# Fitting an antibody around the first residue of a DUF3850 protein

A methionine opens the target chain, offering a flexible, nonpolar side chain among mostly polar and charged strands and loops. The target is a DUF3850 domain-containing protein from Bacillota, and the binder is an antibody Fv.

Target sequence: MLHNLKINKVFFTPVLEQIKTFEIRKNDRDFHKGDNVILNEWDDKNQQYTGRNVKVEILYITDYEQKDNYVVFSFKMI

Starting design: VH: QVQLVQSGAEVKKPGASVKVSCKASGYTDPYSYMHWVRQAPGQGLEWMGYIYFADGSTKYNEKFKGKATMTSDTSASTAYMELSSLRSDDTAVYYCARDNKEEVGLHYWGQGTTVTVSS VL: DIVMTQSPSTLSASVGDRVTITCKASQSVYNFLAWYQQKPGKAPKLLISDATTLQSGVPSRFSGSGSGTEFTLTISSLQPDDFATYFCQQLLGGPWTFGQGTKLEIK

In silico complex, binder last:
């Protein structure tokens, strides 16, 4: 499946640089390995999208040591 | 090209069960889904649930929990949906459908399987 | 559940007309919306993905607009092949609900 997510501007550049290869999310989207995610850069100060995004594929997902209904998933840029 | 071919039409009596199959050909990624969609005669579309091929996990529309059971045979690229304790209001066309994970939407649809429940 | 409400339920129009169909969500679905066309006895066909993205092979007279809670499918100049039923669907989260449909009829 494809998911569209908002990502705060402060986290976007590390993802674009392939340094930040994971996200911690509430699992309200029922994420699975092999799903694609569009991470849309969000400027929280101005309450708008910047127009930048990256597309990633979920490689691994776990709820280990997470708050209830939260998951950590790792990804690669595609 | 992904193609979805469903099993043929079924006529059943109330209280019976039916198992509909949907075989995918072309692209068969184990990290993918088969969705099921119902359309009663002259009515709209209802999303019933999906099965995730890699581990057989399912998500059901609450409306169809206990009515529908979704299973798969990943090696055969085939999904199944069993409807139990059939009633006349289960009369519908049942579609399988797949997303392509590149864009939002159900890009590929089976031809539909008509299930008729009559006394 | 996210309720998708289409309007109108039935629309009568003539060839060449501009047609607008609206879909409203009970909560924001961002751009997680698809539009489908269905002809009698056929499976639905995806027309628009991501609220606005026209699918390959779909005529350019079809367009989608909107985000959040209100979405519009527009046919700029209606053709005979366009008489069908149209559905929106949200794909933000389960259940992935459809609108009730809009039947587009020839006037």
């Amino acid at each position: 499946m494809l998911h569209n997510l908002k990502i705060n501007k402060v986290f976007f550049t590390p993802v674009l640089e392939q340094i930040k290869t994971f996200e911690i999310r509430k699992n309200d989207r029922d994420f699975h390995k092999g799903d694609n995610v569009i991470l849309n850069e969000w400027d929280d100060k101005n309450q708008q999208y910047t127009g930048r995004n990256v597309k990633v594929e979920i490689l691994y997902i776990t709820d280990y040591e997470q708050k209830d209904n939260y998951v950590v998933f790792s990804f690669k840029m595609i | 090209q992904v193609q979805l071919v469903q099993s043929g039409a079924e006529v059943k009596k109330p209280g019976a069960s039916v198992k509909v199959s949907c075989k995918a050909s072309g692209y068969t990624d184990p990290y993918s889904y088969m969705h099921w969609v119902r359309q009663a005669p002259g009515q709209g579309l209802e999303w019933m649930g999906y099965i995730y091929f890699a581990d057989g996990s399912t998500k059901y529309n609450e409306k169809f929990k206990g009515k529908a059971t979704m299973t798969s045979d990943t090696s055969a690229s085939t999904a199944y949906m069993e409807l139990s304790s059939l009633r006349s209001d289960d009369t519908a066309v049942y579609y399988c459908a797949r997303d392509n994970k590149e864009e939002v939407g159900l890009h590929y649809w089976g031809q539909g399987t008509t299930v008729t429940v009559s006394s | 559940d996210i309720v998708m409400t289409q309007s109108p339920s039935t629309l009568s129009a003539s060839v060449g007309d501009r047609v607008t169909i609206t879909c409203k969500a009970s909560q924001s679905v961002y751009n997680f919306l698809a539009w489908y066309q269905q002809k009698p006895g056929k499976a639905p066909k995806l027309l628009i993905s991501d609220a606005t993205t026209l699918q390959s092979g779909v005529p350019s007279r079809f367009s989608g607009s909107g985000s959040g809670t209100e979405f519009t499918l527009t046919i700029s100049s209606l053709q005979p092949d366009d008489f069908a039923t149209y559905f929106c669907q949200q794909l933000l989260g389960g259940p992935w609900t459809f609108g009730q449909g809009t039947k587009l009829e020839i006037k």

Numbering is sequential along each chain and follows no antibody scheme. Binder residues are marked heavy or light, and all others belong to the target. Every structure and binding effect here is computed, not measured.

At the start, heavy Tyr33, heavy Tyr50, heavy Asp99, heavy Lys101 and light Trp96 surround the target's Met1. Each design makes a substitution in the incumbent, the best design so far, and is compared with it.

## 1. Light L92Y

What does tyrosine do in place of leucine in CDR-L3? Light L92Y leaves predicted affinity about the same. Leucine rests against Arg29, and tyrosine keeps that contact while adding a hydrogen bond. Meanwhile, heavy Asp99 loses its packing against Met1, which may offset the gain. The starting design remains the incumbent.

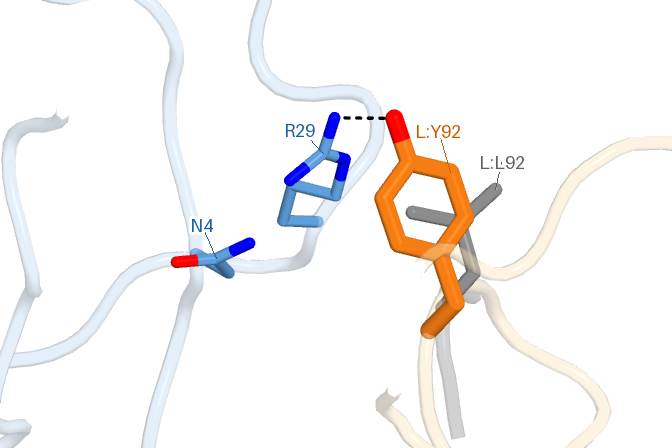
Light L92Y, with the old side chain in gray, the new one in orange, and target Asn4 and Arg29 in blue. In every panel, a dashed line is a polar contact in that particular model; only those that persist from model to model count as bonds in the text.

## 2. Heavy K101N

How does a short, neutral amide compare with lysine in CDR-H3? Heavy K101N is predicted to weaken binding greatly. The lysine lies against Met1 and Gly34, hydrogen-bonds to the Gly34 backbone, and bonds to Asn36 through its own backbone. The variant cannot be placed reliably, perhaps because asparagine lacks the reach and charge to fill that role.

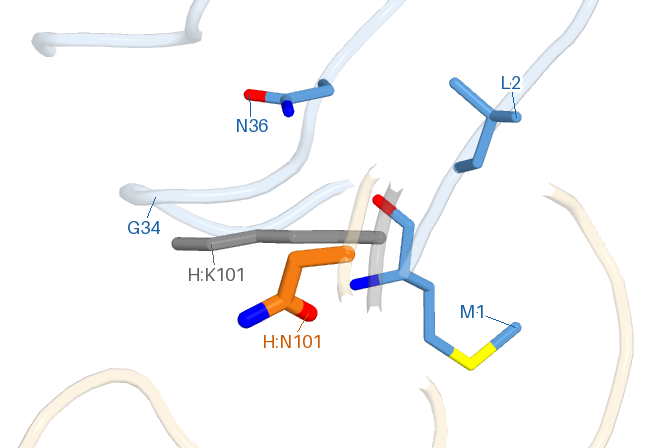
Heavy K101N laid onto the incumbent's pose, with target Met1, Leu2, Gly34 and Asn36.

## 3. Heavy Y33W

What happens when a CDR-H1 tyrosine grows into tryptophan? With heavy Y33W, the modelled interface deteriorates sharply. The tyrosine nestles against Met1, His32 and Asp35 and hydrogen-bonds to the histidine and aspartate. Tryptophan yields no dependable pose; its larger ring has no hydroxyl and probably cannot reproduce that arrangement.

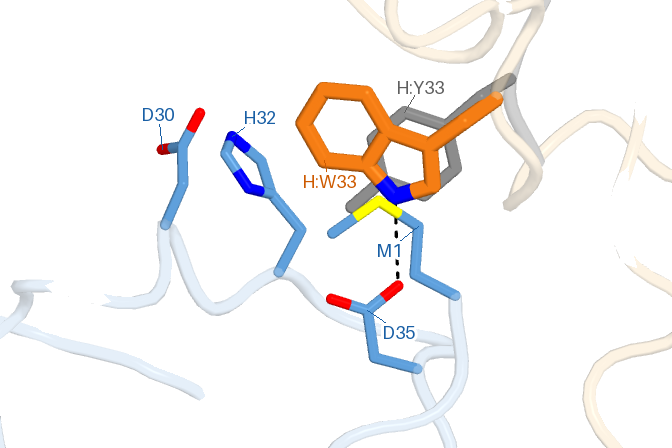
Heavy Y33W with target Met1, Asp30, His32 and Asp35.

## 4. Heavy Y33G

And if that side chain is removed altogether? Heavy Y33G is strongly disfavored by the calculation, which finds no convincing pose. Glycine offers neither a ring for Met1 nor a hydroxyl for His32 and Asp35, so making room appears to be no substitute for those contacts.

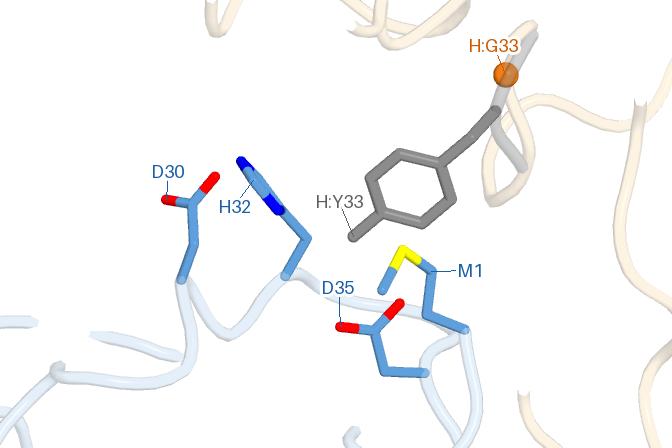
Heavy Y33G laid onto the incumbent's pose, with target Met1, Asp30, His32 and Asp35.

## 5. Heavy Y50V

How does valine fare in place of a CDR-H2 tyrosine? Predicted affinity decreases steeply with heavy Y50V. The tyrosine touches Met1 and hydrogen-bonds to Asp30, serving nonpolar and charged neighbors at once. Valine is shorter and has no polar group, which may explain why the variant's placement is uncertain.

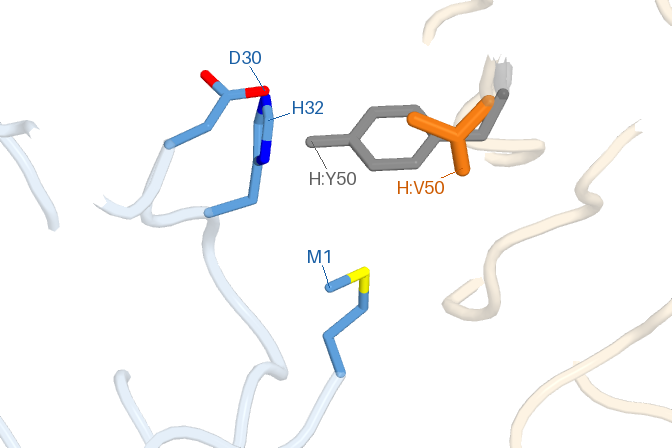
Heavy Y50V laid onto the incumbent's pose, with target Met1, Asp30 and His32.

## 6. Light Y30E

What does a negative charge do in CDR-L1? Light Y30E makes little difference to predicted binding. The tyrosine only grazes the target's Tyr49, whereas glutamate forms a salt bridge with Arg29. Pairing charges costs them some contact with water, which may cancel the benefit. The incumbent stays.

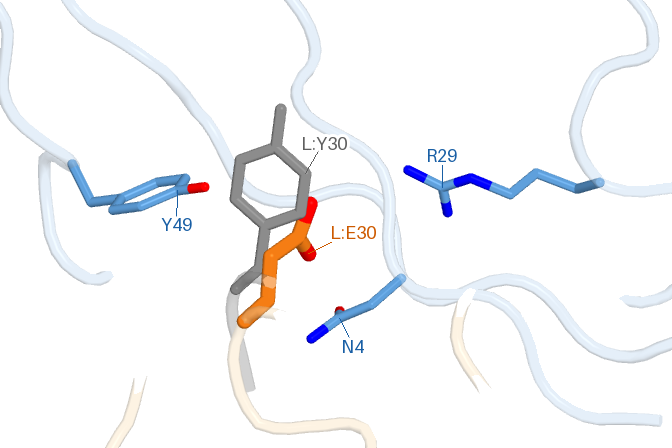
Light Y30E with target Asn4, Arg29 and Tyr49.

## 7. Heavy Y31F

What follows when another CDR-H1 tyrosine sheds its hydroxyl? Heavy Y31F is predicted to weaken binding severely, and no reliable pose emerges. The tyrosine leans on Lys33 without hydrogen-bonding to the target. Phenylalanine should be capable of the same packing, so the contacts do not explain this result.

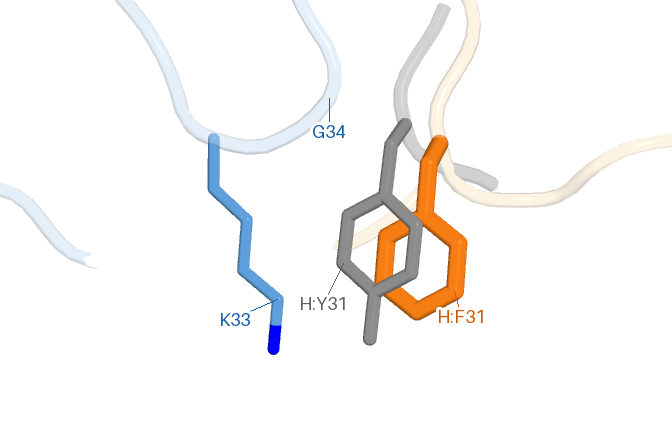
Heavy Y31F laid onto the incumbent's pose, with target Lys33 and Gly34.

## 8. Heavy Y33F

How does the same change play out at heavy Tyr33? The calculation strongly disfavors heavy Y33F and cannot settle on a pose. Phenylalanine keeps a ring for Met1 but cannot hydrogen-bond to His32 or Asp35. Together with the tryptophan and glycine designs, this suggests that the position needs a precisely placed hydroxyl.

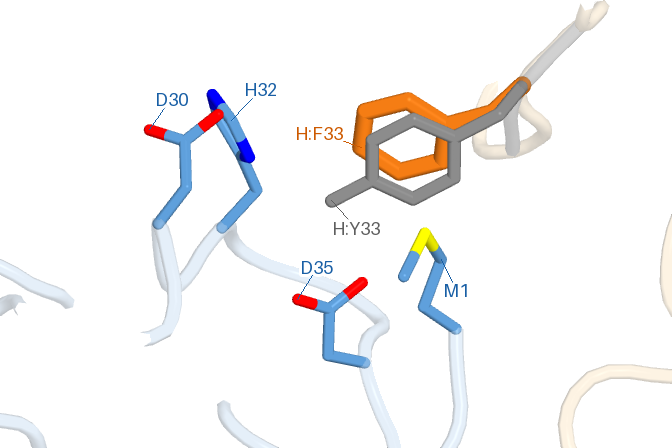
Heavy Y33F laid onto the incumbent's pose, with target Met1, Asp30, His32 and Asp35.

## 9. Light F32M

What if a flexible chain replaces a rigid ring in CDR-L1? With light F32M, predicted affinity increases. Methionine lies against His3 and Asn4, just as phenylalanine does. It may adapt better to this strand, although the unchanged partners leave the reason open. This design becomes the incumbent.

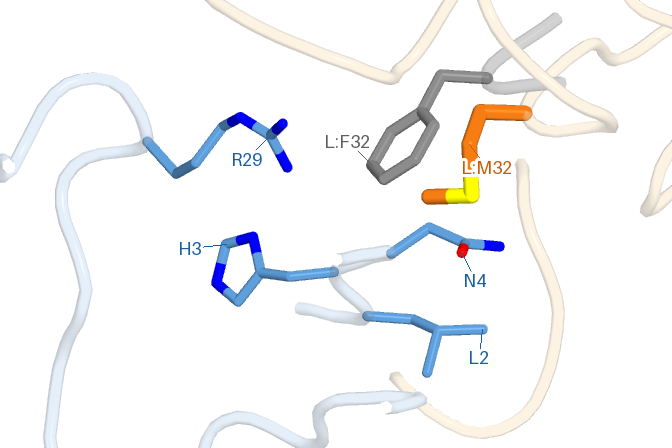
Light F32M with target Leu2, His3, Asn4 and Arg29.

## 10. Heavy E103R

What comes of reversing a charge in CDR-H3? Heavy E103R is neither favored nor disfavored by the calculation. Either side chain merely brushes Leu2, so charge probably matters little here. Elsewhere, Asp30 gains a salt bridge with heavy Lys59 and loses its hydrogen bond with heavy Tyr50. The substitution is not kept.

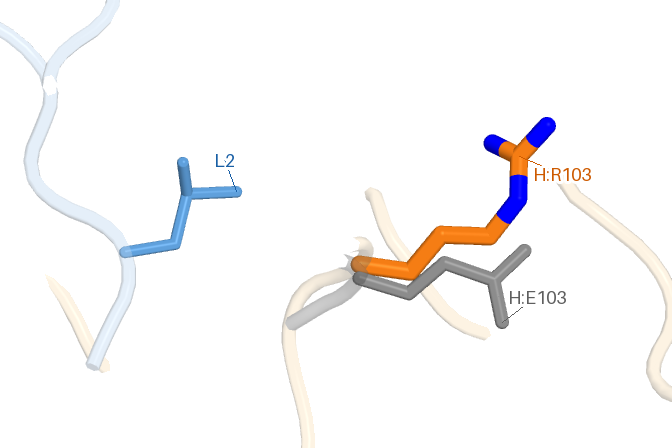
Heavy E103R with target Leu2.

## 11. Light L92Y

How does the CDR-L3 tyrosine fare now that light Met32 is present? This time light L92Y is predicted to strengthen binding. Tyrosine again adds a hydrogen bond to Arg29 while preserving the packing there. Now, however, heavy Asp99 keeps its contact with Met1, and heavy Lys101 gains a salt bridge with Glu57.

A substitution's value can evidently depend on the sequence around it. The incumbent now carries light F32M+L92Y.

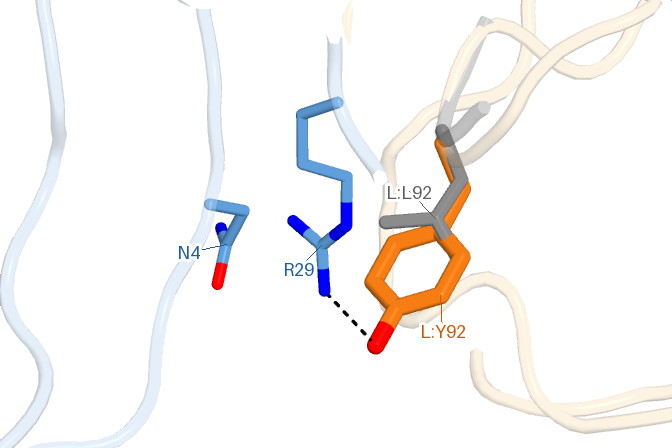
Light L92Y with target Asn4 and Arg29.

## 12. Light Y30V

What does a small, branched side chain do at light Tyr30 in CDR-L1? Predicted affinity holds roughly steady with light Y30V. In the incumbent, this tyrosine now packs against the target's Tyr49 and hydrogen-bonds to it. Valine only skims Asn4 and Tyr49, and light Asn31 loses its hydrogen bond to Asn4. These contacts seem to add little overall, and the incumbent stands.

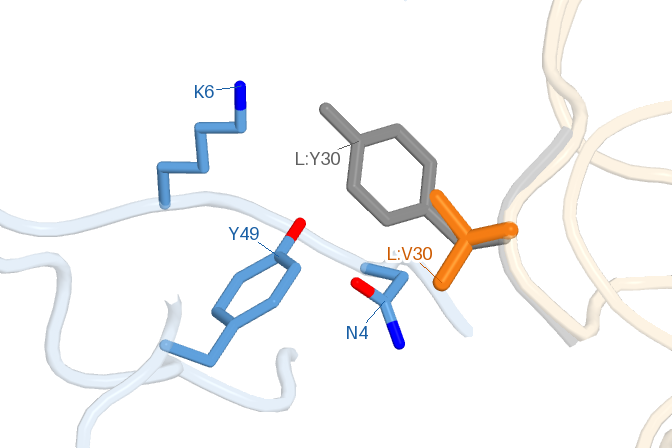
Light Y30V with target Asn4, Lys6 and Tyr49.

## 13. Heavy D99E

What if an acidic side chain in CDR-H3 grows by one carbon? The modelled interface deteriorates greatly with heavy D99E. The aspartate sits against Met1 and hydrogen-bonds to its backbone. Glutamate preserves the charge yet gives no trustworthy pose, suggesting that the carboxylate's exact position matters.

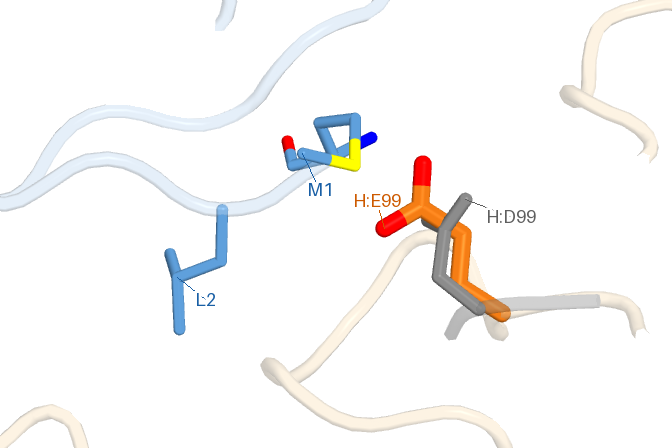
Heavy D99E laid onto the incumbent's pose, with target Met1 and Leu2.

## 14. Heavy K101V

How does a nonpolar residue compare with the CDR-H3 lysine? Predicted affinity decreases sharply with heavy K101V. By now the lysine packs against Asn36 and pairs with Glu57, besides hydrogen-bonding to Gly34 and Asn36. Valine, like asparagine, leaves the pose unresolved. Both are shorter and uncharged, so length, charge or both may be needed.

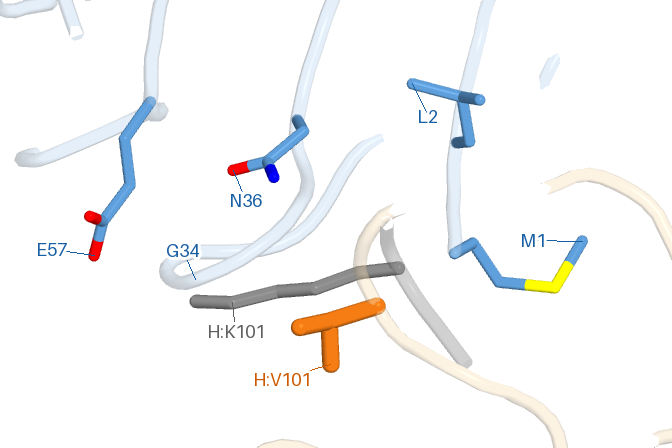
Heavy K101V laid onto the incumbent's pose, with target Met1, Gly34, Asn36 and Glu57.

## 15. Heavy Y31Q

What does glutamine do in place of heavy Tyr31 in CDR-H1? Heavy Y31Q is heavily disfavored by the calculation. Glutamine keeps the contact with Lys33 and also reaches Gly34, but the binder shifts on the target. Since neither a bare ring nor a polar amide replaces tyrosine, its combination of shape and polarity may help set the pose.

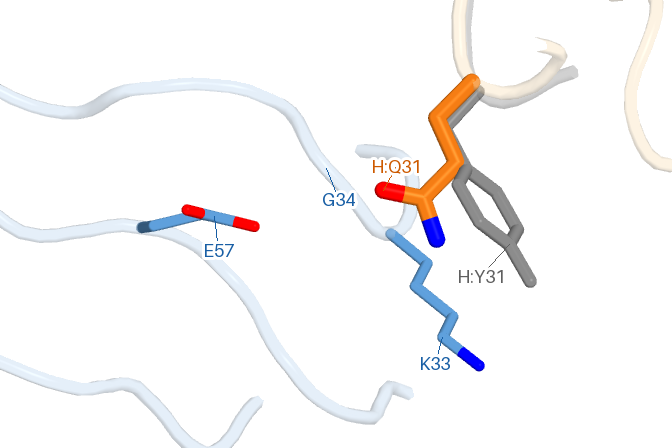
Heavy Y31Q with target Lys33, Gly34 and Glu57.

## 16. Heavy H35K

What happens when the histidine ending CDR-H1 becomes lysine? Heavy H35K is predicted to weaken binding by a wide margin. In the incumbent, the histidine rests against Met1, while the variant has no credible placement. A long, charged side chain is probably hard to accommodate beside the methionine.

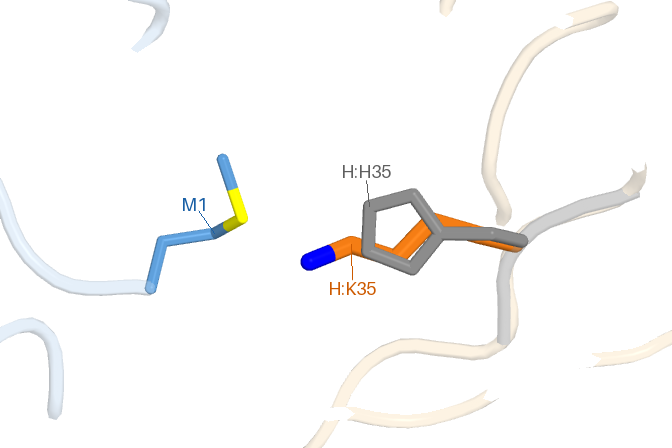
Heavy H35K laid onto the incumbent's pose, with target Met1.

## 17. Light G94P

How does CDR-L3 respond to proline in place of glycine? With light G94P, the modelled interface improves. Glycine has no consistent contact with the target, whereas the proline ring settles against Arg29. Proline also restricts the backbone, so both packing and a steadier loop may contribute. The substitution joins the incumbent.

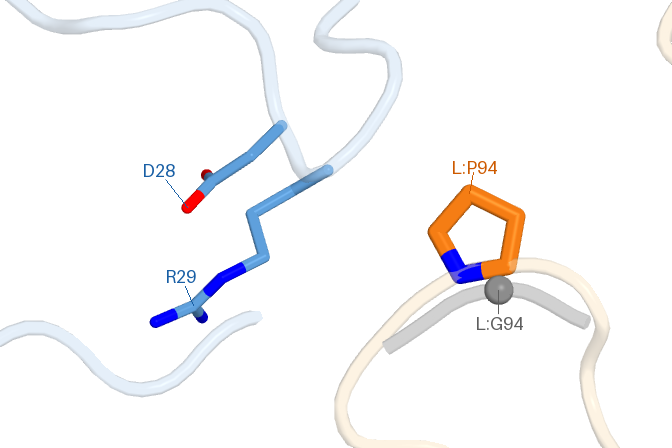
Light G94P with target Asp28 and Arg29.

## 18. Heavy S32A

What does trimming serine to alanine do in CDR-H1? Heavy S32A leaves predicted binding essentially unchanged. Neither residue stays in contact with the target, and although neighboring heavy Tyr31 gains a contact with Gly34, no clear benefit follows. The incumbent is retained.

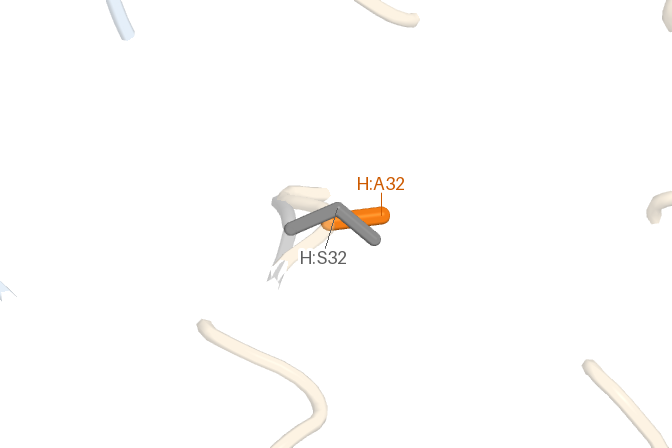
Close-up of heavy S32A.

## What this target wants from a binder

The best design carries light F32M+L92Y+G94P. The calculation favors it far above the start and models its interface with confidence.

Final design: VH: QVQLVQSGAEVKKPGASVKVSCKASGYTDPYSYMHWVRQAPGQGLEWMGYIYFADGSTKYNEKFKGKATMTSDTSASTAYMELSSLRSDDTAVYYCARDNKEEVGLHYWGQGTTVTVSS VL: DIVMTQSPSTLSASVGDRVTITCKASQSVYNMLAWYQQKPGKAPKLLISDATTLQSGVPSRFSGSGSGTEFTLTISSLQPDDFATYFCQQLYGPPWTFGQGTKLEIK

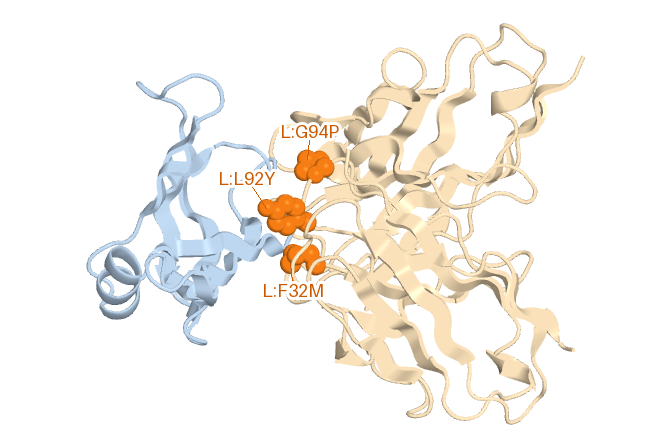
The whole final complex, with the target in pale blue, the binder in pale orange and the side chains of light F32M+L92Y+G94P as orange spheres.

The predictions favor preserving the enclosure around Met1, where packing is combined with well-placed polar groups. That means heavy Tyr33 for His32 and Asp35, heavy Tyr50 for Asp30, the short heavy Asp99 for the Met1 backbone, and heavy His35 alongside. They also favor a long, positive heavy Lys101 reaching Gly34, Asn36 and Glu57, and heavy Tyr31 against Lys33. Light Trp96, heavy Tyr52 and heavy Glu102 make contacts too, but no design tests them.

The predicted gains lie in the light chain: a flexible methionine at position 32 against His3 and Asn4 and, with that in place, tyrosine at 92 and proline at 94 against Arg29. Light position 30 and heavy positions 32 and 103 tolerate the substitutions tried, without benefit.

The calculations argue against resizing the heavy-chain residues around Met1, putting lysine at heavy position 35, or removing the hydroxyl of heavy Tyr31 or heavy Tyr33. At this site, even a conservative substitution can carry a large predicted cost.